# Designing a minibinder against FliT

Our target was the flagellar protein FliT from Halomonadaceae.

Target sequence: MAMTTARAVLEGYAQLRQQVAIMLELARAGEWDALIERQAGYLQLADRLRQLDREVELDIDGAQRKAELLEAILADDLAIREQLVARRDELGQLMDSSRRQRDLHRSYGKQASSVVSGSDDFGQGIS

Starting binder: NPDPNSPEGLRARLREGEYRFLKILRDNVKLMIEYLKDSDDKEKYKFYKKAYKQLKKQIKKAEQ

Predicted complex (target, then binder):
């Protein structure tokens, strides 16, 4: 239980690290379909790893290695999220401009339609 | 029927992708907090505790 399971936990975090680095490259390249598709496997791996990790007590060296991998994973997760939010917001601004142009062109002589509510930002709204 | 390759379709898919990342981020931040709880690095501990709280709020908002 202990040694084989500890190795599996650390290998699991190494696999997460590799996958998130690939996903960051996809985000930076604007390969959004590939990123979203790969995310499903990443989530499955993370779920299995969390279940295994609860059953394992790592020694000091193993815990240090896990923390190093987690920090690298977190840095890449945040970088990917930054790319997603930036692209989402860019698309929202383009859609707002298009609606505004169409409303002005179409609503001549009549009351303009209400524009649908603005960006749908998670938690930290651009108010 | 929005085309998944349209700006609106892509924006919706990116929003769903971010939601899934938020949950992974929350769980990984919690693991870092557990590691840092007994460390001397009080500033990093406080940083991740604040991040965890904000991630929980963002997830809750995304689920309504």
């Amino acid at each position: 239980m202990a040694m084989t399971t500890a190795r599996a936990v650390l290998e699991g975090y190494a696999q997460l690290r590799q996958q998130v680095a690939i996903m960051l490259e996809l985000a930076r390249a604007g390969e959004w379909d590939a990123l979203i598709e790969r995310q499903a496997g990443y989530l499955q791996l993370a779920d299995r790893l969390r279940q295994l990790d609860r059953e394992v007590e790592l020694d000091i060296d193993g815990a240090q290695r896990k923390a190093e991998l987690l920090e690298a994973i977190l840095a890449d997760d945040l970088a990917i999220r930054e790319q997603l939010v930036a692209r989402r917001d860019e698309l929202g601004q383009l859609m707002d401009s298009s609606r505004r142009q169409r409303d002005l062109h179409r609503s001549y002589g009549k009351q303009a339609s209400s524009v649908v509510s603005g960006s749908d930002d998670f938690g930290q709204g651009i108010s | 029927n929005p085309d998944p390759n349209s700006p609106e379709g892509l924006r919706a898919r990116l929003r769903e992708g971010e939601y899934r990342f938020l949950k992974i981020l929350r769980d990984n931040v919690k693991l870092m907090i557990e590691y840092l709880k007994d460390s001397d690095d009080k500033e990093k501990y406080k940083f991740y505790k604040k991040a965890y709280k904000q991630l929980k709020k963002q997830i809750k908002k995304a689920e309504q």

All structures and changes in binding were computed, and none was checked by measurement.

## Along the two binder helices

The first step, R11Y, Y48K and Q58N, rendered the binder far less potent at binding, by prediction. Binder R11 had hydrogen-bonded to the backbone of target R88 and lain against L91, G92 and M95. On the binder's second helix, Y48 had covered target L74, and Q58 had hydrogen-bonded to target R81. The variant could not be placed reliably, so its contacts were unknown.

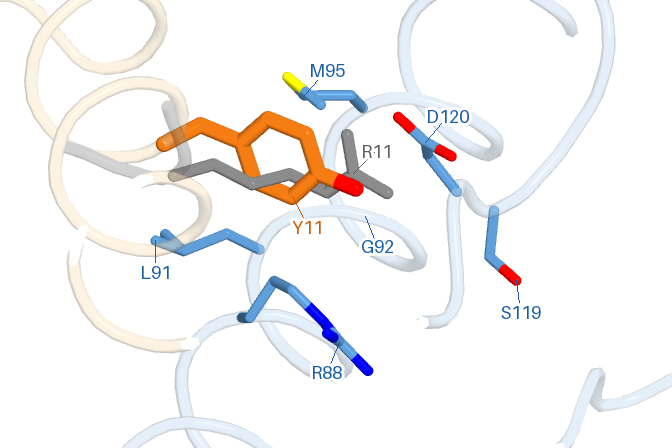
R11Y overlaid on the earlier pose near target R88, L91 and M95, with the old side chain gray, the new orange and target residues blue. The close-ups each come from a single predicted structure, whose polar contacts are dashed; the text follows the consensus of the predictions, so the two can differ.

It seemed that R15A, L25P and L55E left predicted affinity far lower. Binder L25 had rested on target D77 and L78, whereas proline met target Y42 in a shifted pose, and binder E18 lost its salt bridge to target R81. Positions 15 and 55 had only grazed FliT, making helix distortion by proline a plausible cause.

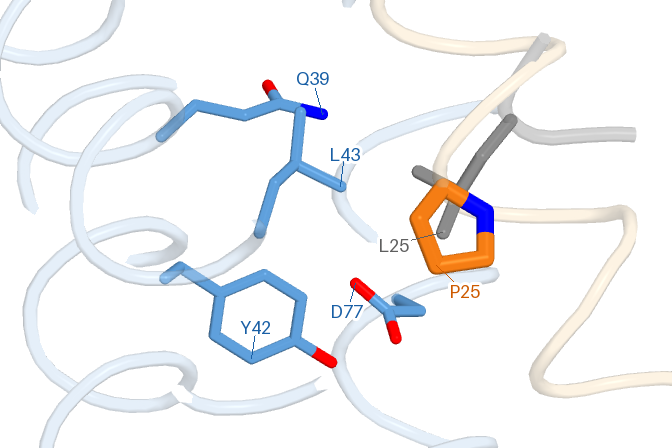
L25P, with binders superimposed, near target Y42 and D77.

With L10Q and Y48F, modelled engagement was greatly reduced. Binder L10 had nestled against target W32 and L91, a greasy patch probably ill suited to glutamine, while position 48 lost its hydroxyl. No dependable pose emerged to show which mattered.

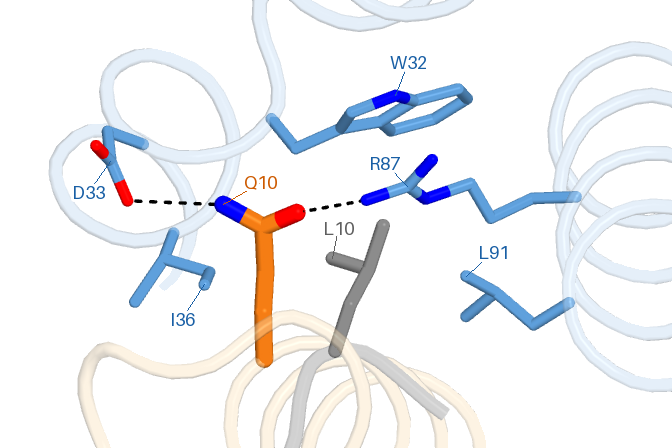
L10Q beside target W32 and L91.

Honestly, the E8D, L55Q mutant looked like a setback in the predictions. The shorter aspartate only brushed target M95, where glutamate had packed, and position 55 lost its faint touch on target R81. Such small losses hardly explained the result. The starting design remained the incumbent, our best so far.

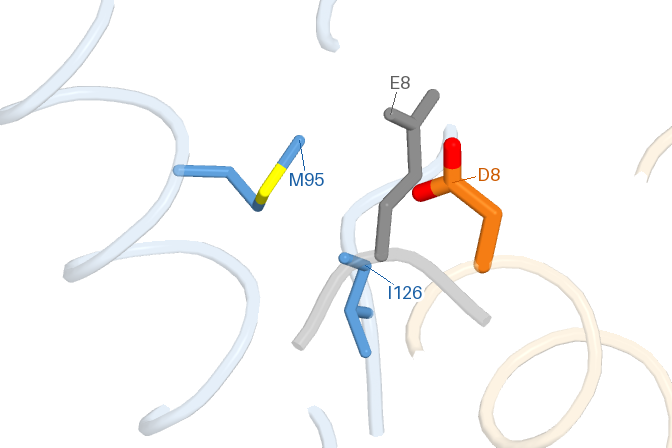
E8D near target M95 and I126.

## Around target Q39 and L84

G17A, R20Q and V29A rendered the binder far more potent in predicted binding, and all three were carried forward. Binder A17 kept the backbone hydrogen bond to target Q39 and added contact with L84. Binder Q20 held target L43 but released Q39, A29 still grazed target L74, and binder Y48 gained a hydrogen bond to target E71. Replacing glycine may have steadied the helix and filled a small gap, though no mutation was tested alone.

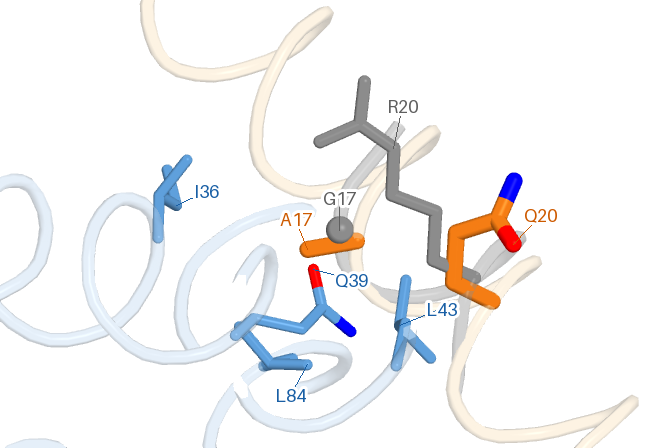
G17A and R20Q among target Q39, L43 and L84.

E8N with A17I appeared to leave computed affinity far below the new incumbent's. Binder N8 still met target M95. The isoleucine reached target I36 and Q39 as well as L84, but binder E18 lost its contact with target V85. Despite touching more, the branched side chain may have crowded a space sized for alanine.

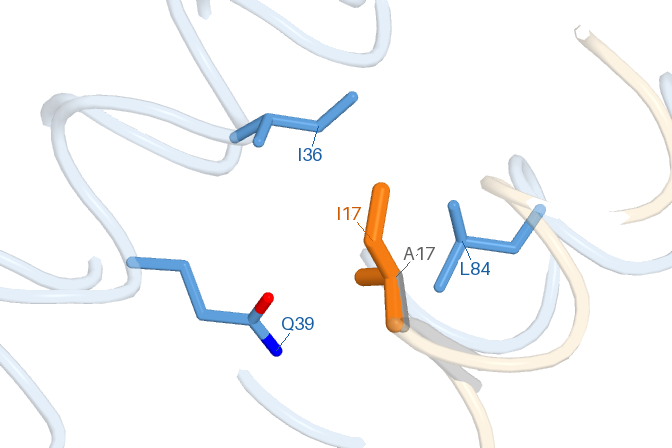
A17I among target I36, Q39 and L84.

## Target E71, R81 and R88

For E8D and K44R, predicted engagement was comparable to the incumbent's, and neither was kept. Aspartate packed against target M95 this time, and arginine preserved the lysine's salt bridge to target E71. Both swaps conserved charge, and this tolerance cast some suspicion on L55Q in the earlier pairing.

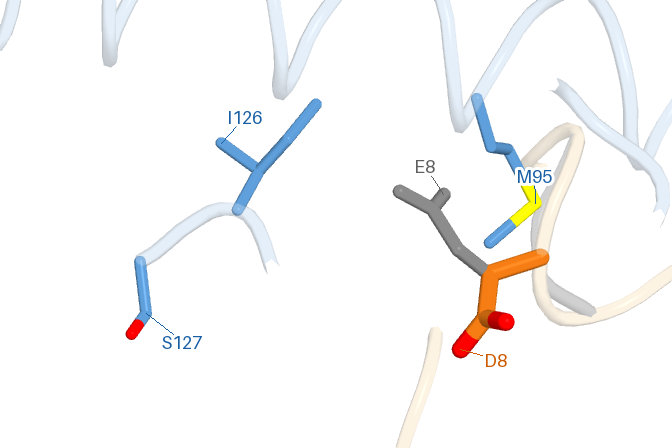
E8D near target M95, I126 and S127.

Frankly, the E18D, L55Y mutant looked like an improvement in predicted binding, and it became the incumbent. Binder D18 gave up target V85 but retained salt bridges to both R81 and R88. Where binder L55 had made no lasting contact, tyrosine reached target L78, and binder F21 picked up target L35. The larger ring plausibly extended the hydrophobic interface, although the credit could not be divided.

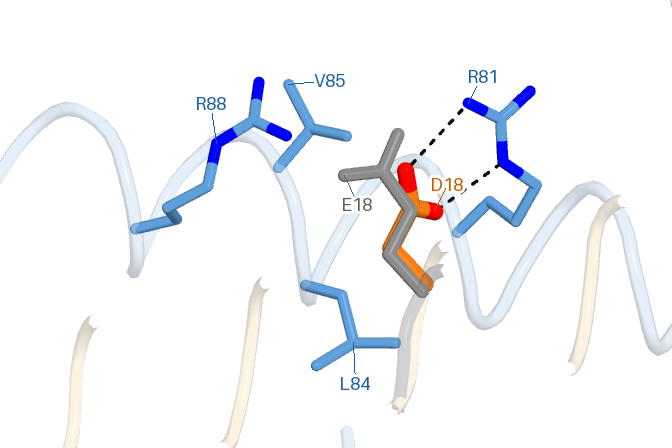
E18D beside target R81, V85 and R88.

## The hydrophobic patches at target L74 and W32

K44Y and Y48L rendered the binder far less potent at binding in the model. The lysine's salt bridge and the original tyrosine's hydrogen bond had both engaged target E71. In a different pose, binder Y44 met target D33 and binder L48 skimmed target I36. Removing both partners of E71 may have unmoored the second helix.

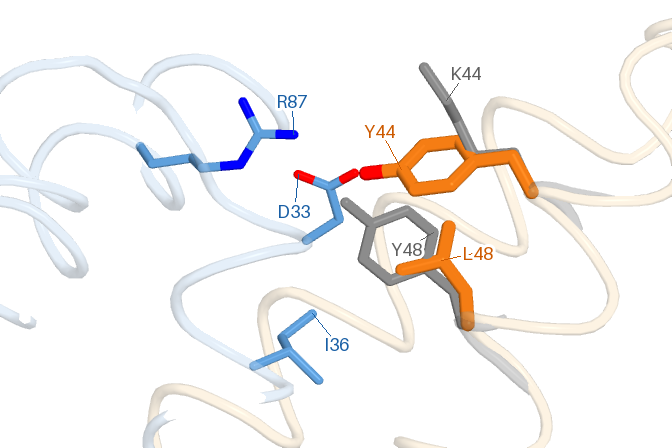
K44Y and Y48L, with binders superimposed, near target D33 and I36.

It seemed that L14F and M32G left expected affinity much lower. Binder L14 had fitted among target W32, L84, R87 and R88, and binder M32 against target A67 and L70. The binder repositioned, with phenylalanine on target Y13, K66 and L70, and glycine scarcely reaching I36 and Q39. Extra bulk in a snug site, or glycine within a helix, could have been responsible.

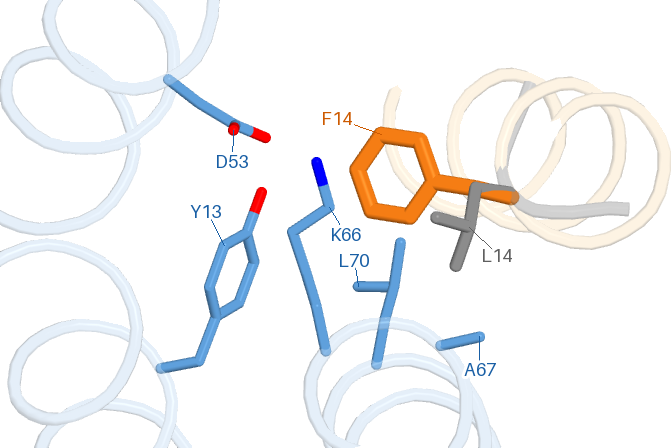
L14F, with binders superimposed, near target Y13, K66 and L70.

The computed effect of L14E and Y48F was reduced engagement. The pose changed again: glutamate paired with target K66, while phenylalanine lay on target Q39, A40 and L43. The leucine's former site probably disfavored a charge, and phenylalanine lacked the hydroxyl that had bonded to target E71.

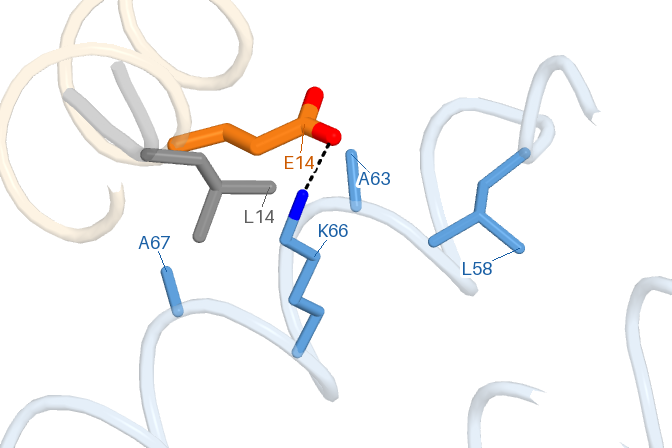
L14E, with binders superimposed, near target A63 and K66.

## The flanks of the first binder helix

Honestly, the E8G, R11I, Q20K mutant looked like a wash in the predictions. Glycine nearly let go of target M95, isoleucine kept target L91 while trading G92 and M95 for R88, and lysine added target Q39 to L43. Arginine was apparently dispensable at binder position 11, at least in this company. The incumbent stayed.

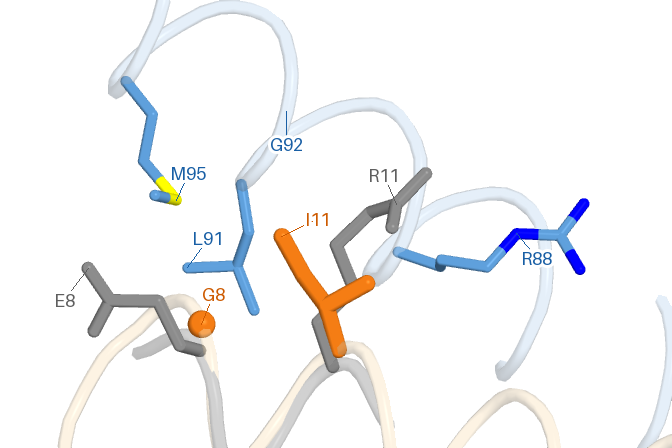
R11I and E8G near target R88, L91 and M95.

R15V, L22Y and Q58F rendered the binder neither more nor less potent in predicted binding. Valine settled against target R88, which arginine had only brushed. Binder position 58 lost its hydrogen bond to target R81 while Y22 gained one, and binder F21 lost target Y42. Perhaps gains and losses cancelled; none of these mutations was retained.

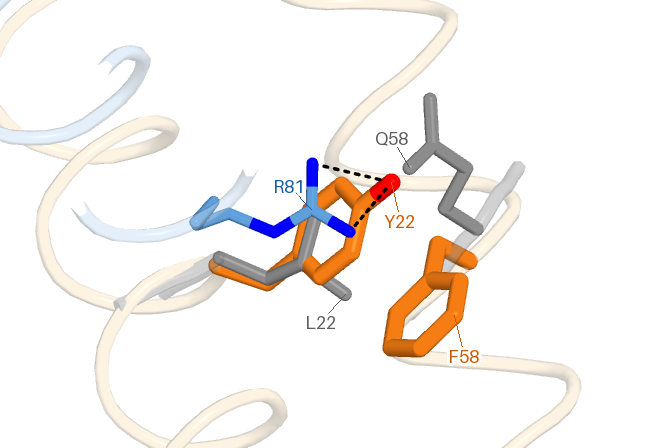
L22Y and Q58F around target R81.

L10T and I24V seemed to leave modelled affinity where it was, so the incumbent stood. Threonine kept target L91 but lost W32, valine kept target Y42 but lost L43, and binder R15 drew against the like-charged target R88. Position 10 could evidently accept a small polar residue, which cautioned against blaming polarity alone for the earlier L10Q result.

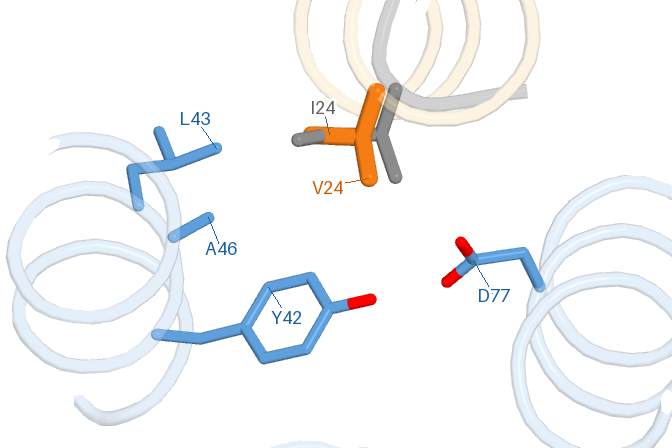
I24V beside target Y42 and L43.

With R11K, R13Y and N28H, predicted engagement fell sharply. Binder R13 had formed a salt bridge with target D33, and binder N28 had sat against target L70 and L74. In the new pose, tyrosine merely grazed target L74, histidine met target W32 and R87, and lysine paired with target D53, close to the positive K66. Losing the original bridge or enlarging position 28 might have prompted the move.

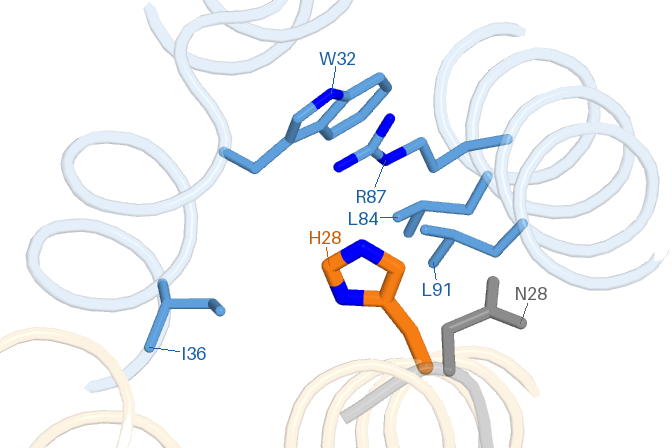
N28H, with binders superimposed, near target W32 and R87.

In truth, the E8Q, Q20M mutant looked like a draw in computed binding and was not adopted. Glutamine still lay against target M95 and methionine against target L43, suggesting that these contacts depended little on charge or polarity.

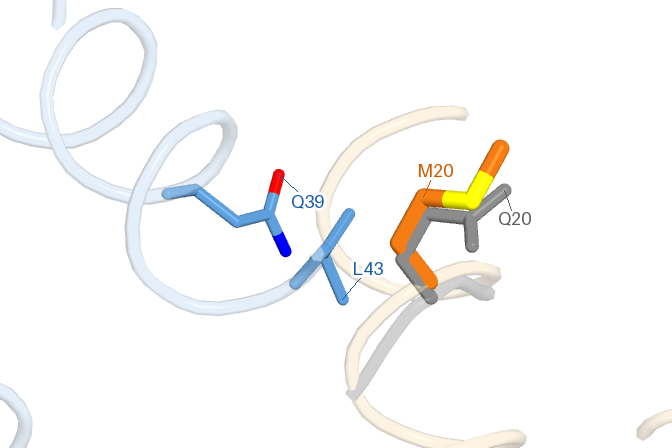
Q20M beside target Q39 and L43.

## The interface as a whole

The best design came from step eight. It carried G17A, E18D, R20Q, V29A and L55Y, had a confidently modelled interface, and was predicted to bind far better than the start.

Final binder: NPDPNSPEGLRARLREADYQFLKILRDNAKLMIEYLKDSDDKEKYKFYKKAYKQYKKQIKKAEQ

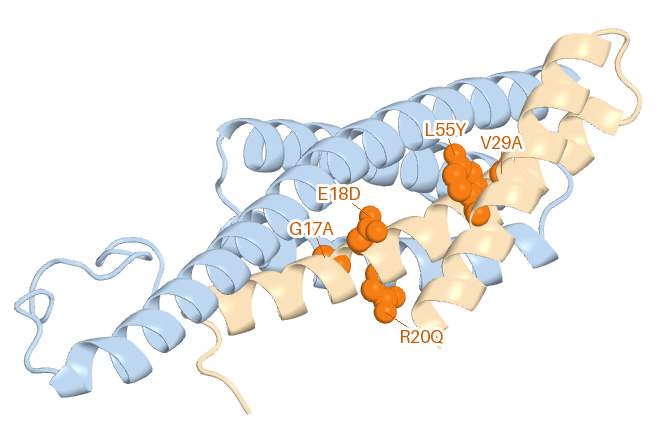
The final complex, with FliT pale blue, the binder pale orange and side chains that differ from the start as orange spheres.

So what did FliT want? The predictions favored a first binder helix with a hydrophobic face: L14 beside target W32 and L84, F21 among target M23, Y42 and I80, L25 against target L78, and M32 on target L70. F21 was never mutated, so its role was inferred from contacts alone. They also favored combinations with a small alanine at binder position 17 and a tyrosine at 55.

Around that core, the favored designs matched charges, with an acid at binder position 18 for target R81 and R88, arginine at 13 for target D33, and lysine or arginine at 44, joined by binder Y48, for target E71. Binder positions 8 and 20 accepted varied side chains.

The changes to avoid, each seen only in combination, were proline or glycine in the middle of the first helix, bulk at 17, an aromatic ring or an acid at 14, and removal of the partners for target D33 and E71.